# Building a nanobody paratope on the helical face of an ACB domain

The target is an ACB domain-containing protein from a eukaryote, a member of the family known for binding acyl-CoA. The site considered here poses a mixed chemical problem. Helical residues L27, I29, L51 and A55 offer greasy surface, and W15 and F49 add aromatic rings from the loops. Around them lie polar groups (N16, Q20, N23, T52) and several lysines (K13, K26, K56). A binder must cover the apolar patches without stranding the polar groups, and must take care over where it places charge.

Target: MPKTFEEAAAAIKDWNPTNQPSNDDKLTIYALYKQATVGDNNTPRPGMFDLTGKAKHDAWTAKKGLSQEDAKAAYVAEVERQMSVYQ

The binder is a nanobody, numbered sequentially along the chain shown rather than by an antibody scheme.

Starting binder: QVQLVESGGGLVQAGGSLRLSCAASGSVSNVFANGWYRQAPGKQRELVAAITVDGNTVYADSVKGRFTISRDNAKNTVYLQMNSLKPGDTAVYYCNLQLFYHYRFTNYWGQGTQVTVSS

In silico complex, binder last:
């Protein structure tokens, strides 16, 4: 059975692979979670003093327009993909 | 819980060099980035240098060409090599660690190490 959104979120909480996901893959999971739980990013872009915050903001902004329902489905697929790729 | 242990600060003459180290202890996984920040009295904390786990770096304009950030992934340790030090580099230097853990980016900060550059 495919995971629900809630099951995928719970599964990744305990997930600690030996091979860590790339930063791009970390940002993708983050962005889909934010789009699924909050929706479109309407926050201002962080300044130069927040390198990580800029990356997170830009990744979430790139999901703009994806419905929360579709973002939940994409999140589940991405969690399953990353769990198969990173061991 | 992660703890950051900084070392290598101190007093140095202008033109001299120091190497700061910041070792992460505890269970460390899902590192996104490390950074070095500094704060002089009465001033805002400013970014000095950052390095992602993928090896990308960024430097403040005031330190480019003089400072080098590096990371030893096996030791979970980040370094800041500071060359050609100037009195204006005098500050408390703080290590930063950004993790991606439980869908969250979490910041950890070291206690700070004093760097004093005398003329």
């Amino acid at each position: 059975m495919p995971k629900t959104f809630e099951e995928a979120a719970a599964a990744i909480k305990d997930w600690n692979p030996t091979n860590q996901p790339s930063n791009d893959d970390k940002l993708t999971i983050y962005a889909l979670y934010k789009q699924a739980t909050v929706g479109d990013n309407n926050t201002p872009r962080p300044g130069m003093f927040d390198l990580t915050g800029k990356a997170k903001h830009d990744a979430w902004t790139a999901k703009k327009g994806l419905s929360q329902e579709d973002a939940k489905a994409a999140y589940v697929a991405e969690v399953e993909r990353q769990m198969s790729v990173y061991q | 819980q992660v703890q950051l242990v900084e070392s290598g600060g101190g007093l140095v003459q202008a033109g001299g060099s120091l190497r700061l180290s910041c070792a992460a202890s505890g269970s460390v996984s899902n590192v996104f980035a490390n950074g070095w920040y500094r704060q002089a009295p009465g001033k805002q904390r400013e970014l000095v240098a950052a390095i992602t786990v993928d090896g990308n770096t960024v430097y403040a304009d005031s330190v480019k060409g003089r400072f080098t950030i590096s990371r030893d992934n096996a030791k979970n340790t980040v370094y800041l090599q500071m060359n050609s030090l100037k009195p204006g580099d005098t500050a408390v230097y703080y290590c930063n660690l950004q993790l991606f853990y439980h869908y969250r980016f979490t910041n950890y900060w070291g206690q700070g190490t004093q760097v004093t550059v005398s003329s």

Structures and outcomes alike are computed, not measured: every effect reported below rests on how a structure prediction model scored the interface.

In the starting model, CDR1 and CDR3 did most of the work. The binder's F32 lay against the target's N23, L27 and T52, while its F100, H102, Y103 and F105 spread across the helices. Each round changed one or two binder residues in the template, meaning the best design so far.

## Round 1: D54->N + F100->E

D54, in CDR2, sat against the target's N23. F100, in CDR3, lay over the target's K26 and Y30. The substitutions removed a charge at the first position and replaced an aromatic ring with an acid at the second.

Bearing D54->N + F100->E, the binder was predicted to bind the target far less strongly, so the template stayed as it was. Neither new side chain could be placed reliably. Loss of the ring at position 100 may have outweighed any attraction between the new acid and K26, though the pair was not separated.

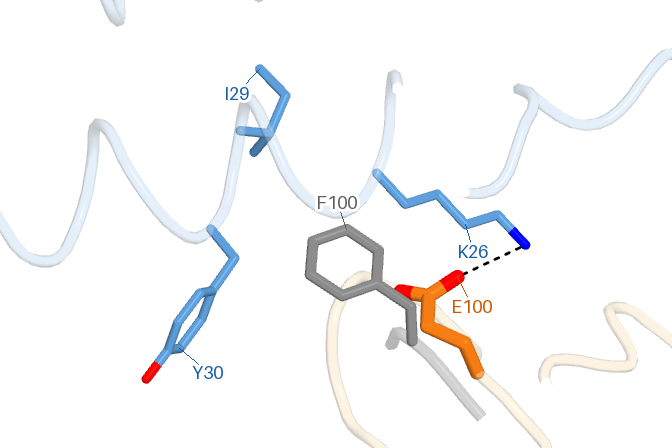
Close-up of F100->E, with the old side chain in gray, the new one in orange and the target's K26, I29 and Y30 in blue. Each close-up shows one of several predicted models, with close polar atoms joined by dashes; only those that persist from model to model count as bonds in the text.

## Round 2: N30->S + F32->G

Both positions are in CDR1. The backbone of N30 hydrogen-bonded to the target's Q20. F32 packed against N23, L27 and T52, and its backbone also hydrogen-bonded to N23. Serine shortened the first side chain; glycine erased the second.

Modeling suggested that, upon N30->S + F32->G, the binder lost a great deal of affinity for the target. The template was kept. The model gave no dependable contacts for either residue. Glycine has no side chain to cover the apolar surface that F32 had occupied, which is a plausible source of the loss.

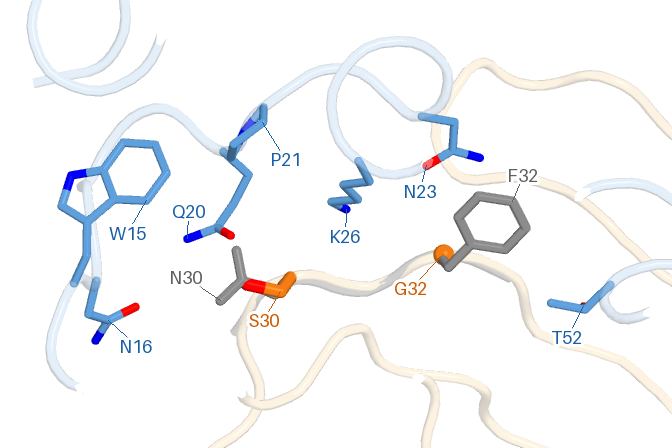
Close-up of N30->S and F32->G, the variant laid onto the earlier design's pose, near the target's N23, K26 and T52.

## Round 3: N30->S

This round made the serine substitution alone. As before, the template's N30 reached the target's Q20 through a backbone hydrogen bond.

What the N30->S variant did to predicted binding, relative to the template, was essentially nothing, and the template was not replaced. S30 still hydrogen-bonded to Q20. One small polar residue probably stood in for another here.

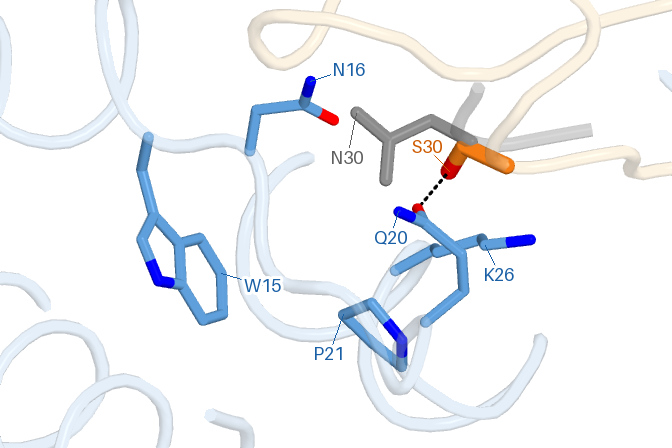
Close-up of N30->S, with the target's W15, N16, Q20, P21 and K26.

## Round 4: F32->L + F100->M

Here two aromatic residues became flexible aliphatic ones. F32 covered the target's N23, L27 and T52; F100 covered K26 and Y30.

With F32->L + F100->M, this binder was computed to grip the target far worse, and the template carried on unchanged. The new contacts could not be read with confidence. Leucine and methionine are still hydrophobic, so the inference is that the flat rings themselves mattered, at one position or both.

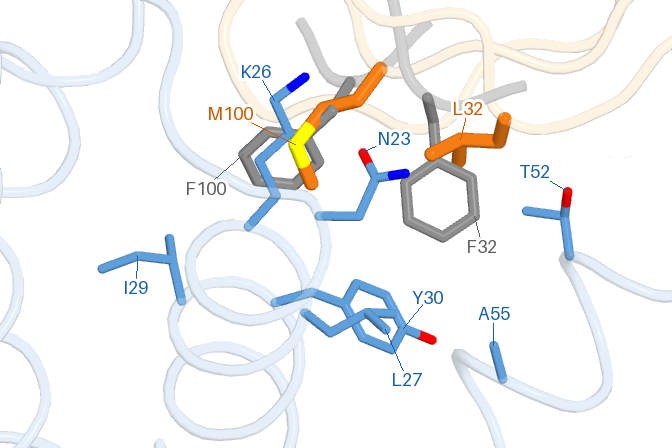
Close-up of F32->L and F100->M, with target residues including N23, K26, L27 and T52.

## Round 5: N30->R + D54->M

N30 held the target's Q20 through its backbone, and D54 rested on the target's N23. Arginine brought a long, positively charged side chain to CDR1, while methionine replaced the acid in CDR2.

N30->R + D54->M vs. the template (predicted binding): advantage to the template, which remained in place. Neither replacement settled into a trustworthy position. An added positive charge near the target's K26 may have been unwelcome, but the round cannot separate that from the change at position 54.

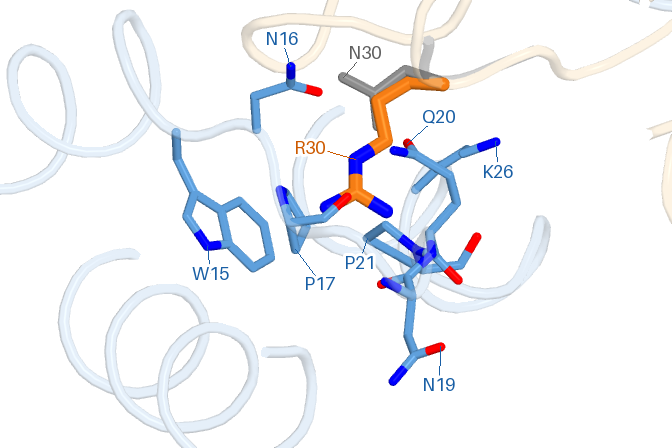
Close-up of N30->R, the variant laid onto the earlier design's pose, near the target's Q20 and K26.

## Round 6: F32->W + A33->E

F32 again supplied packing on the target's N23, L27 and T52, whereas its neighbor A33 had no steady contact with the target. Tryptophan enlarged the ring at position 32, and glutamate put a charge at position 33.

In comparison to the template, the binder carrying F32->W + A33->E showed a predicted loss of affinity for the target. The template was retained. No reliable contacts emerged for either new residue. Tryptophan's bulk or the new charge could be responsible; the contacts do not say which.

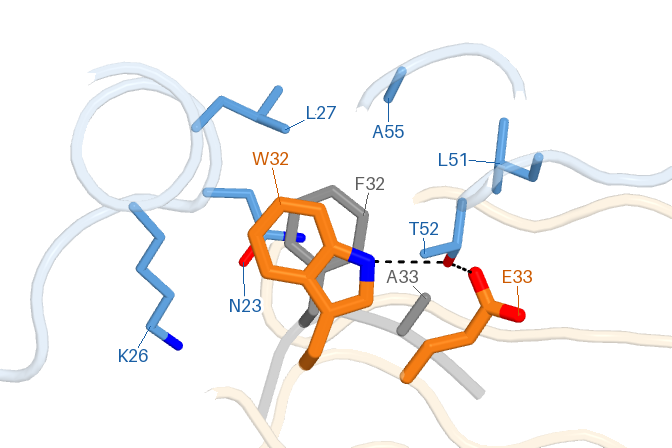
Close-up of F32->W and A33->E, with the target's N23, K26, L27, L51, T52 and A55.

## Round 7: Y101->P + H102->N

Y101, in CDR3, had no steady contact with the target. The side chain of H102 hydrogen-bonded to the backbone of the target's K13 and also packed against that lysine. Proline and asparagine replaced them.

Bearing Y101->P + H102->N, the binder was predicted to bind the target far more strongly, and it became the new template. The binding pose shifted. N102 now hydrogen-bonded to the target's Q20 through both backbone and side chain, while P101 only grazed Q20 and K26. F100 gained packing on N23, Y103 gained W15, and F32 left N23. A compact amide suits a polar neighbor such as Q20, but proline may also have helped by restraining the loop.

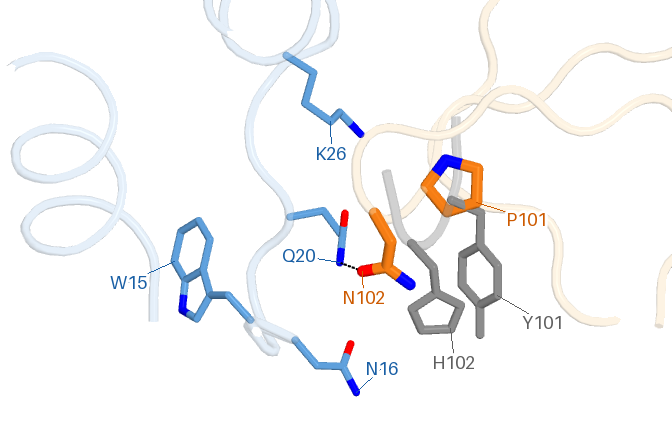
Close-up of Y101->P and H102->N, the old binder laid onto the new pose, with the target's W15, N16, Q20 and K26.

## Round 8: F32->Y + F105->M

In the new pose, F32 packed on the target's L51, T52 and A55. F105, in CDR3, covered L27, T52 and K56. Tyrosine added a hydroxyl to the first ring, and methionine removed the second ring.

Modeling suggested that, upon F32->Y + F105->M, the binder lost much of its affinity for the target; the template stood. Y32 moved to N23 and T52, giving up L51 and A55, while M105 kept T52 and K56 but not L27. Reduced cover over the target's apolar residues fits the result, with the blame unassigned between the two.

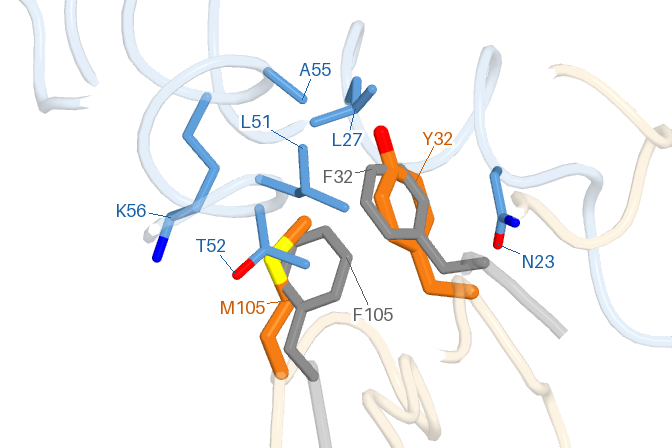
Close-up of F32->Y and F105->M, with target residues including N23, L51, T52 and K56.

## Round 9: F100->L + F105->R

F100 now packed on the target's N23, K26 and L27, and its backbone hydrogen-bonded to K26. F105 sat on L27, T52 and K56. Leucine took the first place and arginine the second.

What the F100->L + F105->R variant did to predicted binding, relative to the template, was reduce it severely. The template was kept. Neither residue's new contacts were clear. Arginine beside the target's K56 would set like charges together, a likely penalty on top of the lost rings.

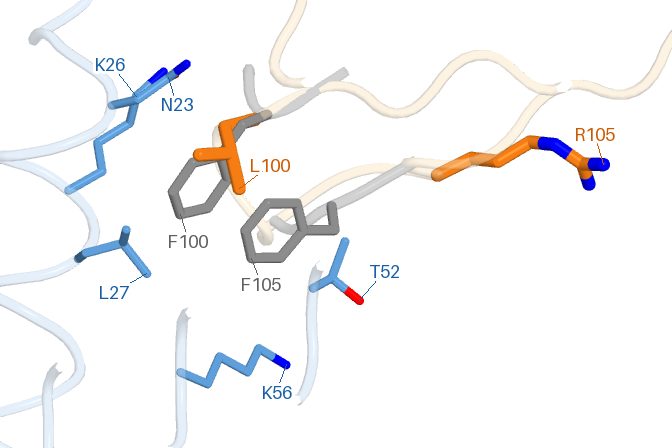
Close-up of F100->L and F105->R, the variant laid onto the earlier design's pose, near the target's N23, K26, L27, T52 and K56.

## Round 10: Q98->E

Q98, in CDR3, packed against the target's T52. Glutamate is nearly the same size but carries a negative charge.

With Q98->E, this binder was modeled to grip the target far worse, so the template did not change. E98 did form a hydrogen bond to T52. That bond evidently did not compensate; the likeliest cost is a charge held close to apolar surface around L51.

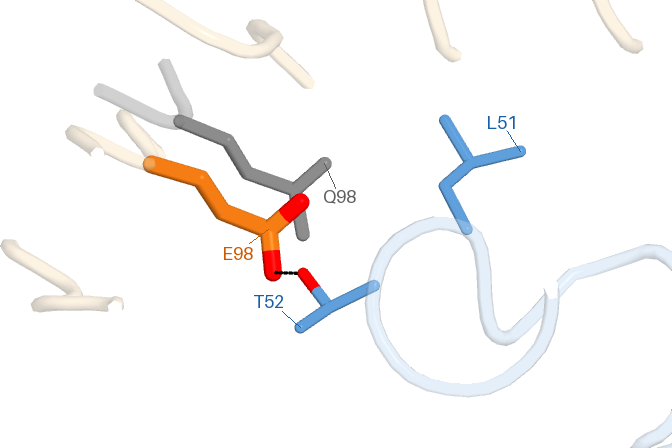
Close-up of Q98->E, with the target's L51 and T52.

## Round 11: V58->T + F105->V

V58, in CDR2, lightly touched the target's M48 and L51. F105 packed on L27, T52 and K56. Threonine made the first position more polar, and valine made the second much smaller.

V58->T + F105->V vs. the template (predicted binding): a large advantage to the template, which was carried forward. T58 kept only a light touch on M48, and V105 reached only T52. F32 gained N23 and the binder's Y37 gained F49, yet these did not rescue the design. Valine is probably too small to fill the space of a phenylalanine at 105, though T58 may have contributed.

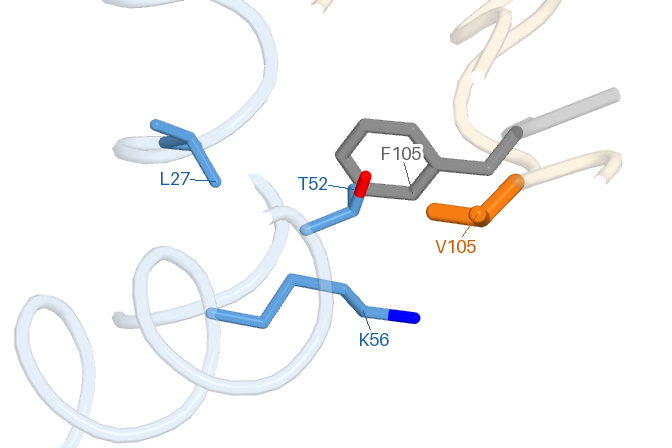
Close-up of F105->V, with the target's L27, T52 and K56.

## Round 12: N30->S + Y59->F

In this template, N30 packed on the target's Q20, and Y59, in CDR2, had no steady contact. Serine returned at position 30, this time in the shifted pose, while phenylalanine removed the hydroxyl from position 59.

In comparison to the template, the binder carrying N30->S + Y59->F showed a predicted gain in affinity for the target and became the new template. S30 hydrogen-bonded to K26, F59 skimmed M48, and N102 added a hydrogen bond to N16. The extra polar pairing may explain the gain, but the two substitutions were not tested apart in this pose.

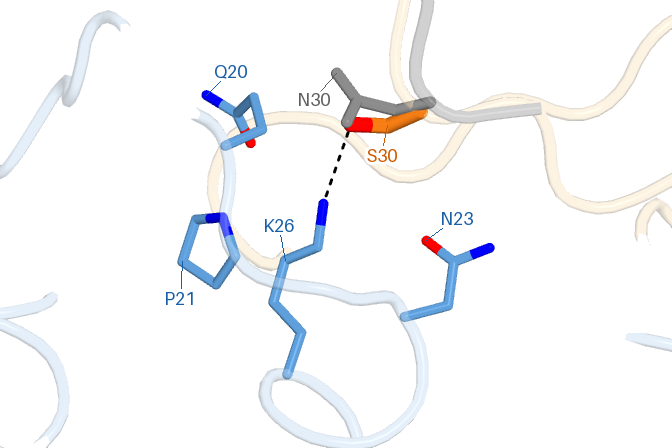
Close-up of N30->S, with the target's Q20, P21, N23 and K26.

## Round 13: V58->N + Y103->I

V58 packed on the target's M48. Y103, in CDR3, lay among I12, W15, K26 and I29 and hydrogen-bonded to Q82. Asparagine and isoleucine replaced them.

Bearing V58->N + Y103->I, the binder was predicted to bind the target far less strongly, and the template held. The new contacts were not resolved. Isoleucine offers neither an aromatic ring nor a hydroxyl, which could account for much of the loss, but polar N58 may share in it.

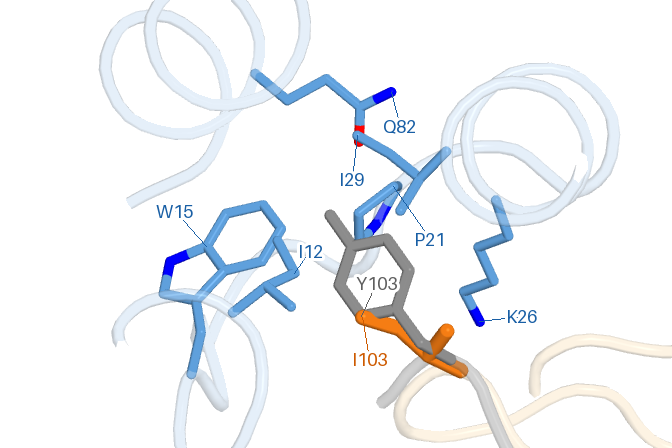
Close-up of Y103->I, with target residues including I12, W15, K26, I29 and Q82.

## Round 14: Y103->T + F105->D

Y103 made the same broad set of contacts as in the previous round, and F105 packed on the target's L27, T52 and K56. Threonine kept a hydroxyl but little bulk; aspartate offered a charge to K56.

Modeling suggested that, upon Y103->T + F105->D, the binder lost a large share of its affinity for the target. The template was unchanged. D105 formed a salt bridge with K56, but T103 lost steady contact altogether. The pose shifted: F32 and D54 gained N23 and Q98 bonded to T52, while S30, V31 and F100 each lost a contact. One salt bridge probably could not repay the loss of two large aromatic side chains.

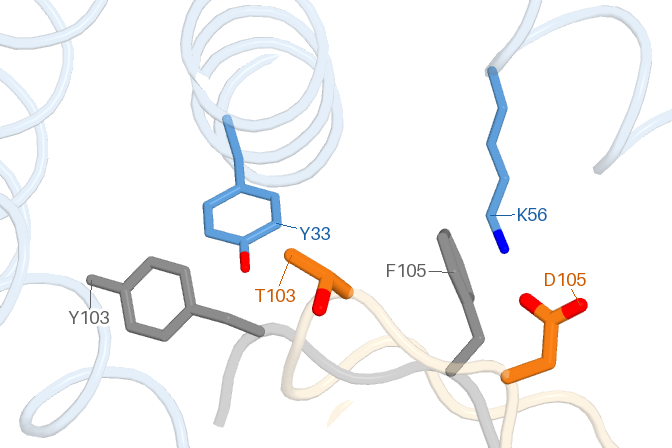
Close-up of Y103->T and F105->D, the old binder laid onto the new pose, with the target's Y33 and K56.

## Round 15: F32->L

F32 packed on the target's L51, T52 and A55. Leucine was now tried there alone.

What the F32->L variant did to predicted binding, relative to the template, was reduce it, and the template was retained. L32 packed on N23 instead. Y37 gained a hydrogen bond to the backbone of F49, and Q98 gained bonds to T52, without restoring what was lost. The smaller, non-aromatic side chain probably covered the L51 and A55 surface poorly.

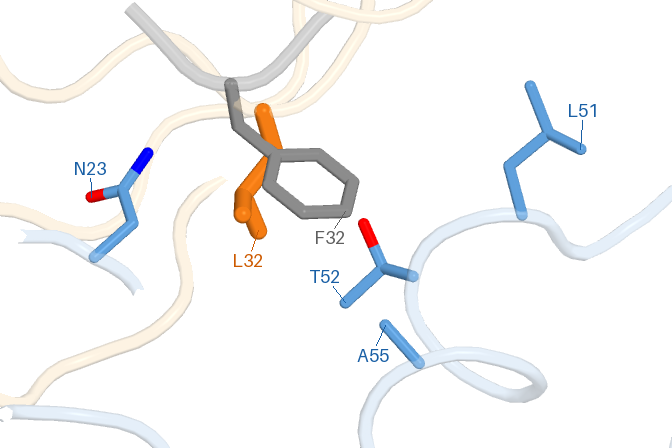
Close-up of F32->L, with the target's N23, L51, T52 and A55.

## Round 16: F59->I

F59 only skimmed the target's M48. Isoleucine exchanged the ring for a branched aliphatic chain.

With F59->I, this binder was predicted to grip the target about the same, so the template was not replaced. I59 had no steady contact. A side chain at the edge of the interface probably had little to lose.

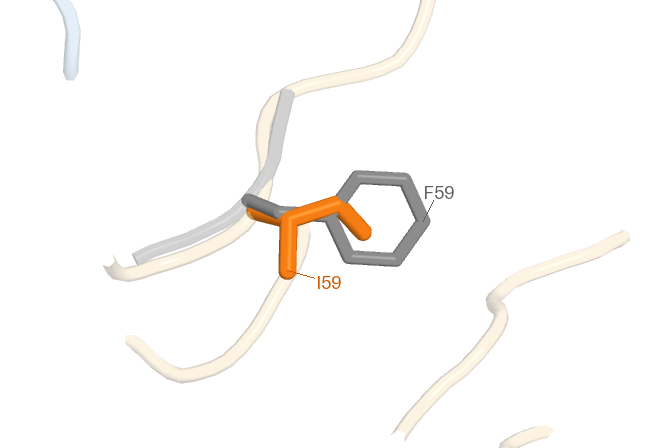
Close-up of F59->I, where no target residue is close enough to be drawn.

## Round 17: F59->Y + F100->L

This round restored tyrosine at position 59 and placed leucine at position 100. F59 had its slight contact with the target's M48; F100 packed on N23, K26 and L27 and hydrogen-bonded to K26 through its backbone.

F59->Y + F100->L vs. the template (predicted binding): a large advantage to the template, which stayed. Neither side chain had a dependable new placement. The missing ring at position 100 is the likelier cause, given how little position 59 touched.

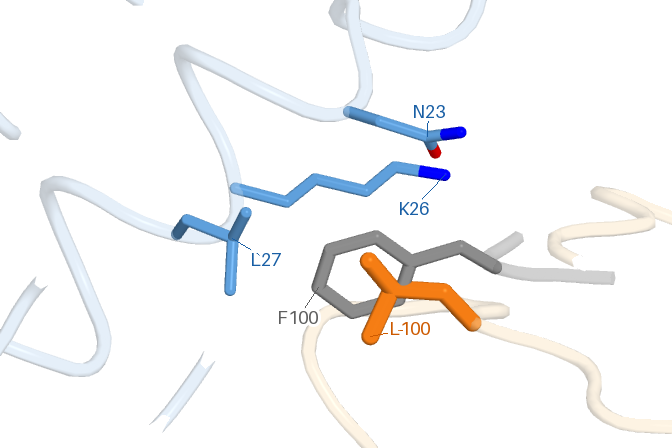
Close-up of F100->L, with the target's N23, K26 and L27.

## Round 18: Q98->I

Q98 made only marginal contact with the target's L51 and T52. Isoleucine swapped its polar amide for a branched hydrophobic chain.

In comparison to the template, the binder carrying Q98->I showed a predicted gain in affinity for the target, and it became the new template. I98 packed on T52, although F105 gave up its contact with L27. An apolar side chain probably paid less to be buried here than glutamine's amide did.

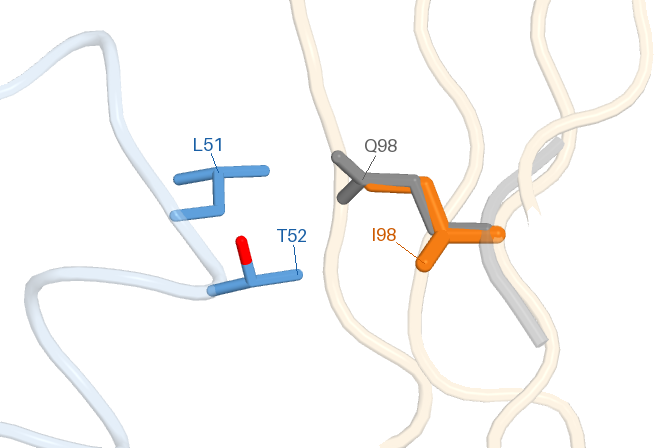
Close-up of Q98->I, with the target's L51 and T52.

## Round 19: F100->M

F100 still packed on the target's N23, K26 and L27, with its backbone bonded to K26. Methionine was now tested there alone.

Bearing F100->M, the binder was predicted to bind the target less strongly, and the template was kept. M100 preserved every listed contact of F100, and F105 regained L27. However, N102 lost its hydrogen bonds to N16 and Q20. That loss elsewhere in CDR3 is the most visible candidate for the drop.

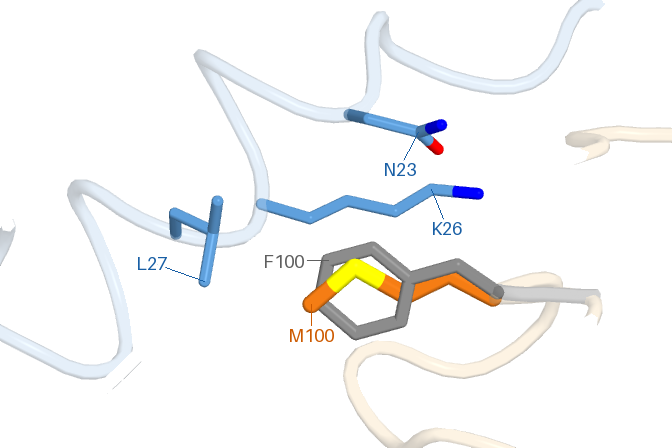
Close-up of F100->M, with the target's N23, K26 and L27.

The overall best design was therefore the one from round 18, carrying N30->S, Y59->F, Q98->I, Y101->P and H102->N. Its predicted binding was far stronger than the starting binder's.

Final binder: QVQLVESGGGLVQAGGSLRLSCAASGSVSSVFANGWYRQAPGKQRELVAAITVDGNTVFADSVKGRFTISRDNAKNTVYLQMNSLKPGDTAVYYCNLILFPNYRFTNYWGQGTQVTVSS

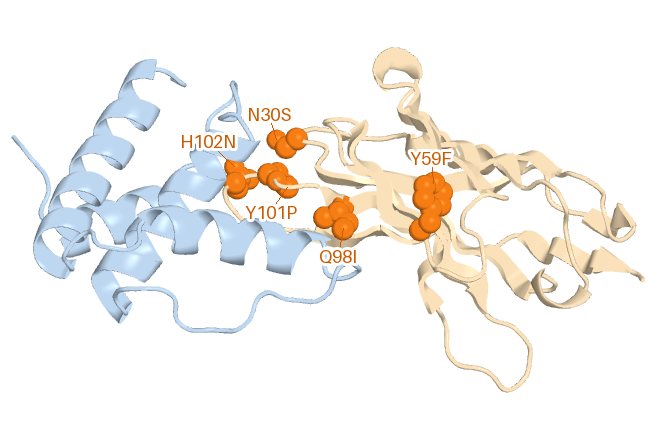
The whole final complex, with the target in pale blue, the binder in pale orange and the side chains that differ from the start as orange spheres.

## What this target wants from a binder

The predictions favor aromatic side chains at the center of the paratope. At 32, phenylalanine covers the target's L51, T52 and A55; leucine alone was worse, and glycine, tyrosine and tryptophan all appeared in losing pairs. At 100, phenylalanine sits over N23, K26 and L27; methionine alone was worse, and leucine and glutamate fell in pairs.

F105 and Y103 also look important, with less certainty, because they were only ever changed alongside another residue. Methionine, arginine, valine and aspartate at 105 all accompanied large losses, as did isoleucine and threonine at 103. The safest course is to keep phenylalanine over T52 and K56, and tyrosine among I12, W15, K26, I29 and Q82.

Position 98 gives the cleanest lesson: beside L51 and T52, isoleucine was favored over glutamine, and glutamate was strongly disfavored. Small polar groups belong nearer the target's N16, Q20 and K26, where N102 and S30 form hydrogen bonds. The credit for N102 is shared with P101, and that for S30 with F59.

Position 59 tolerates change, at least from phenylalanine to isoleucine. V58 is best left hydrophobic for now, since threonine and asparagine there appeared only in losing pairs; D54 remains unresolved for the same reason. Above all, the predictions advise against trading a central ring for a charge, even when a lysine lies within reach.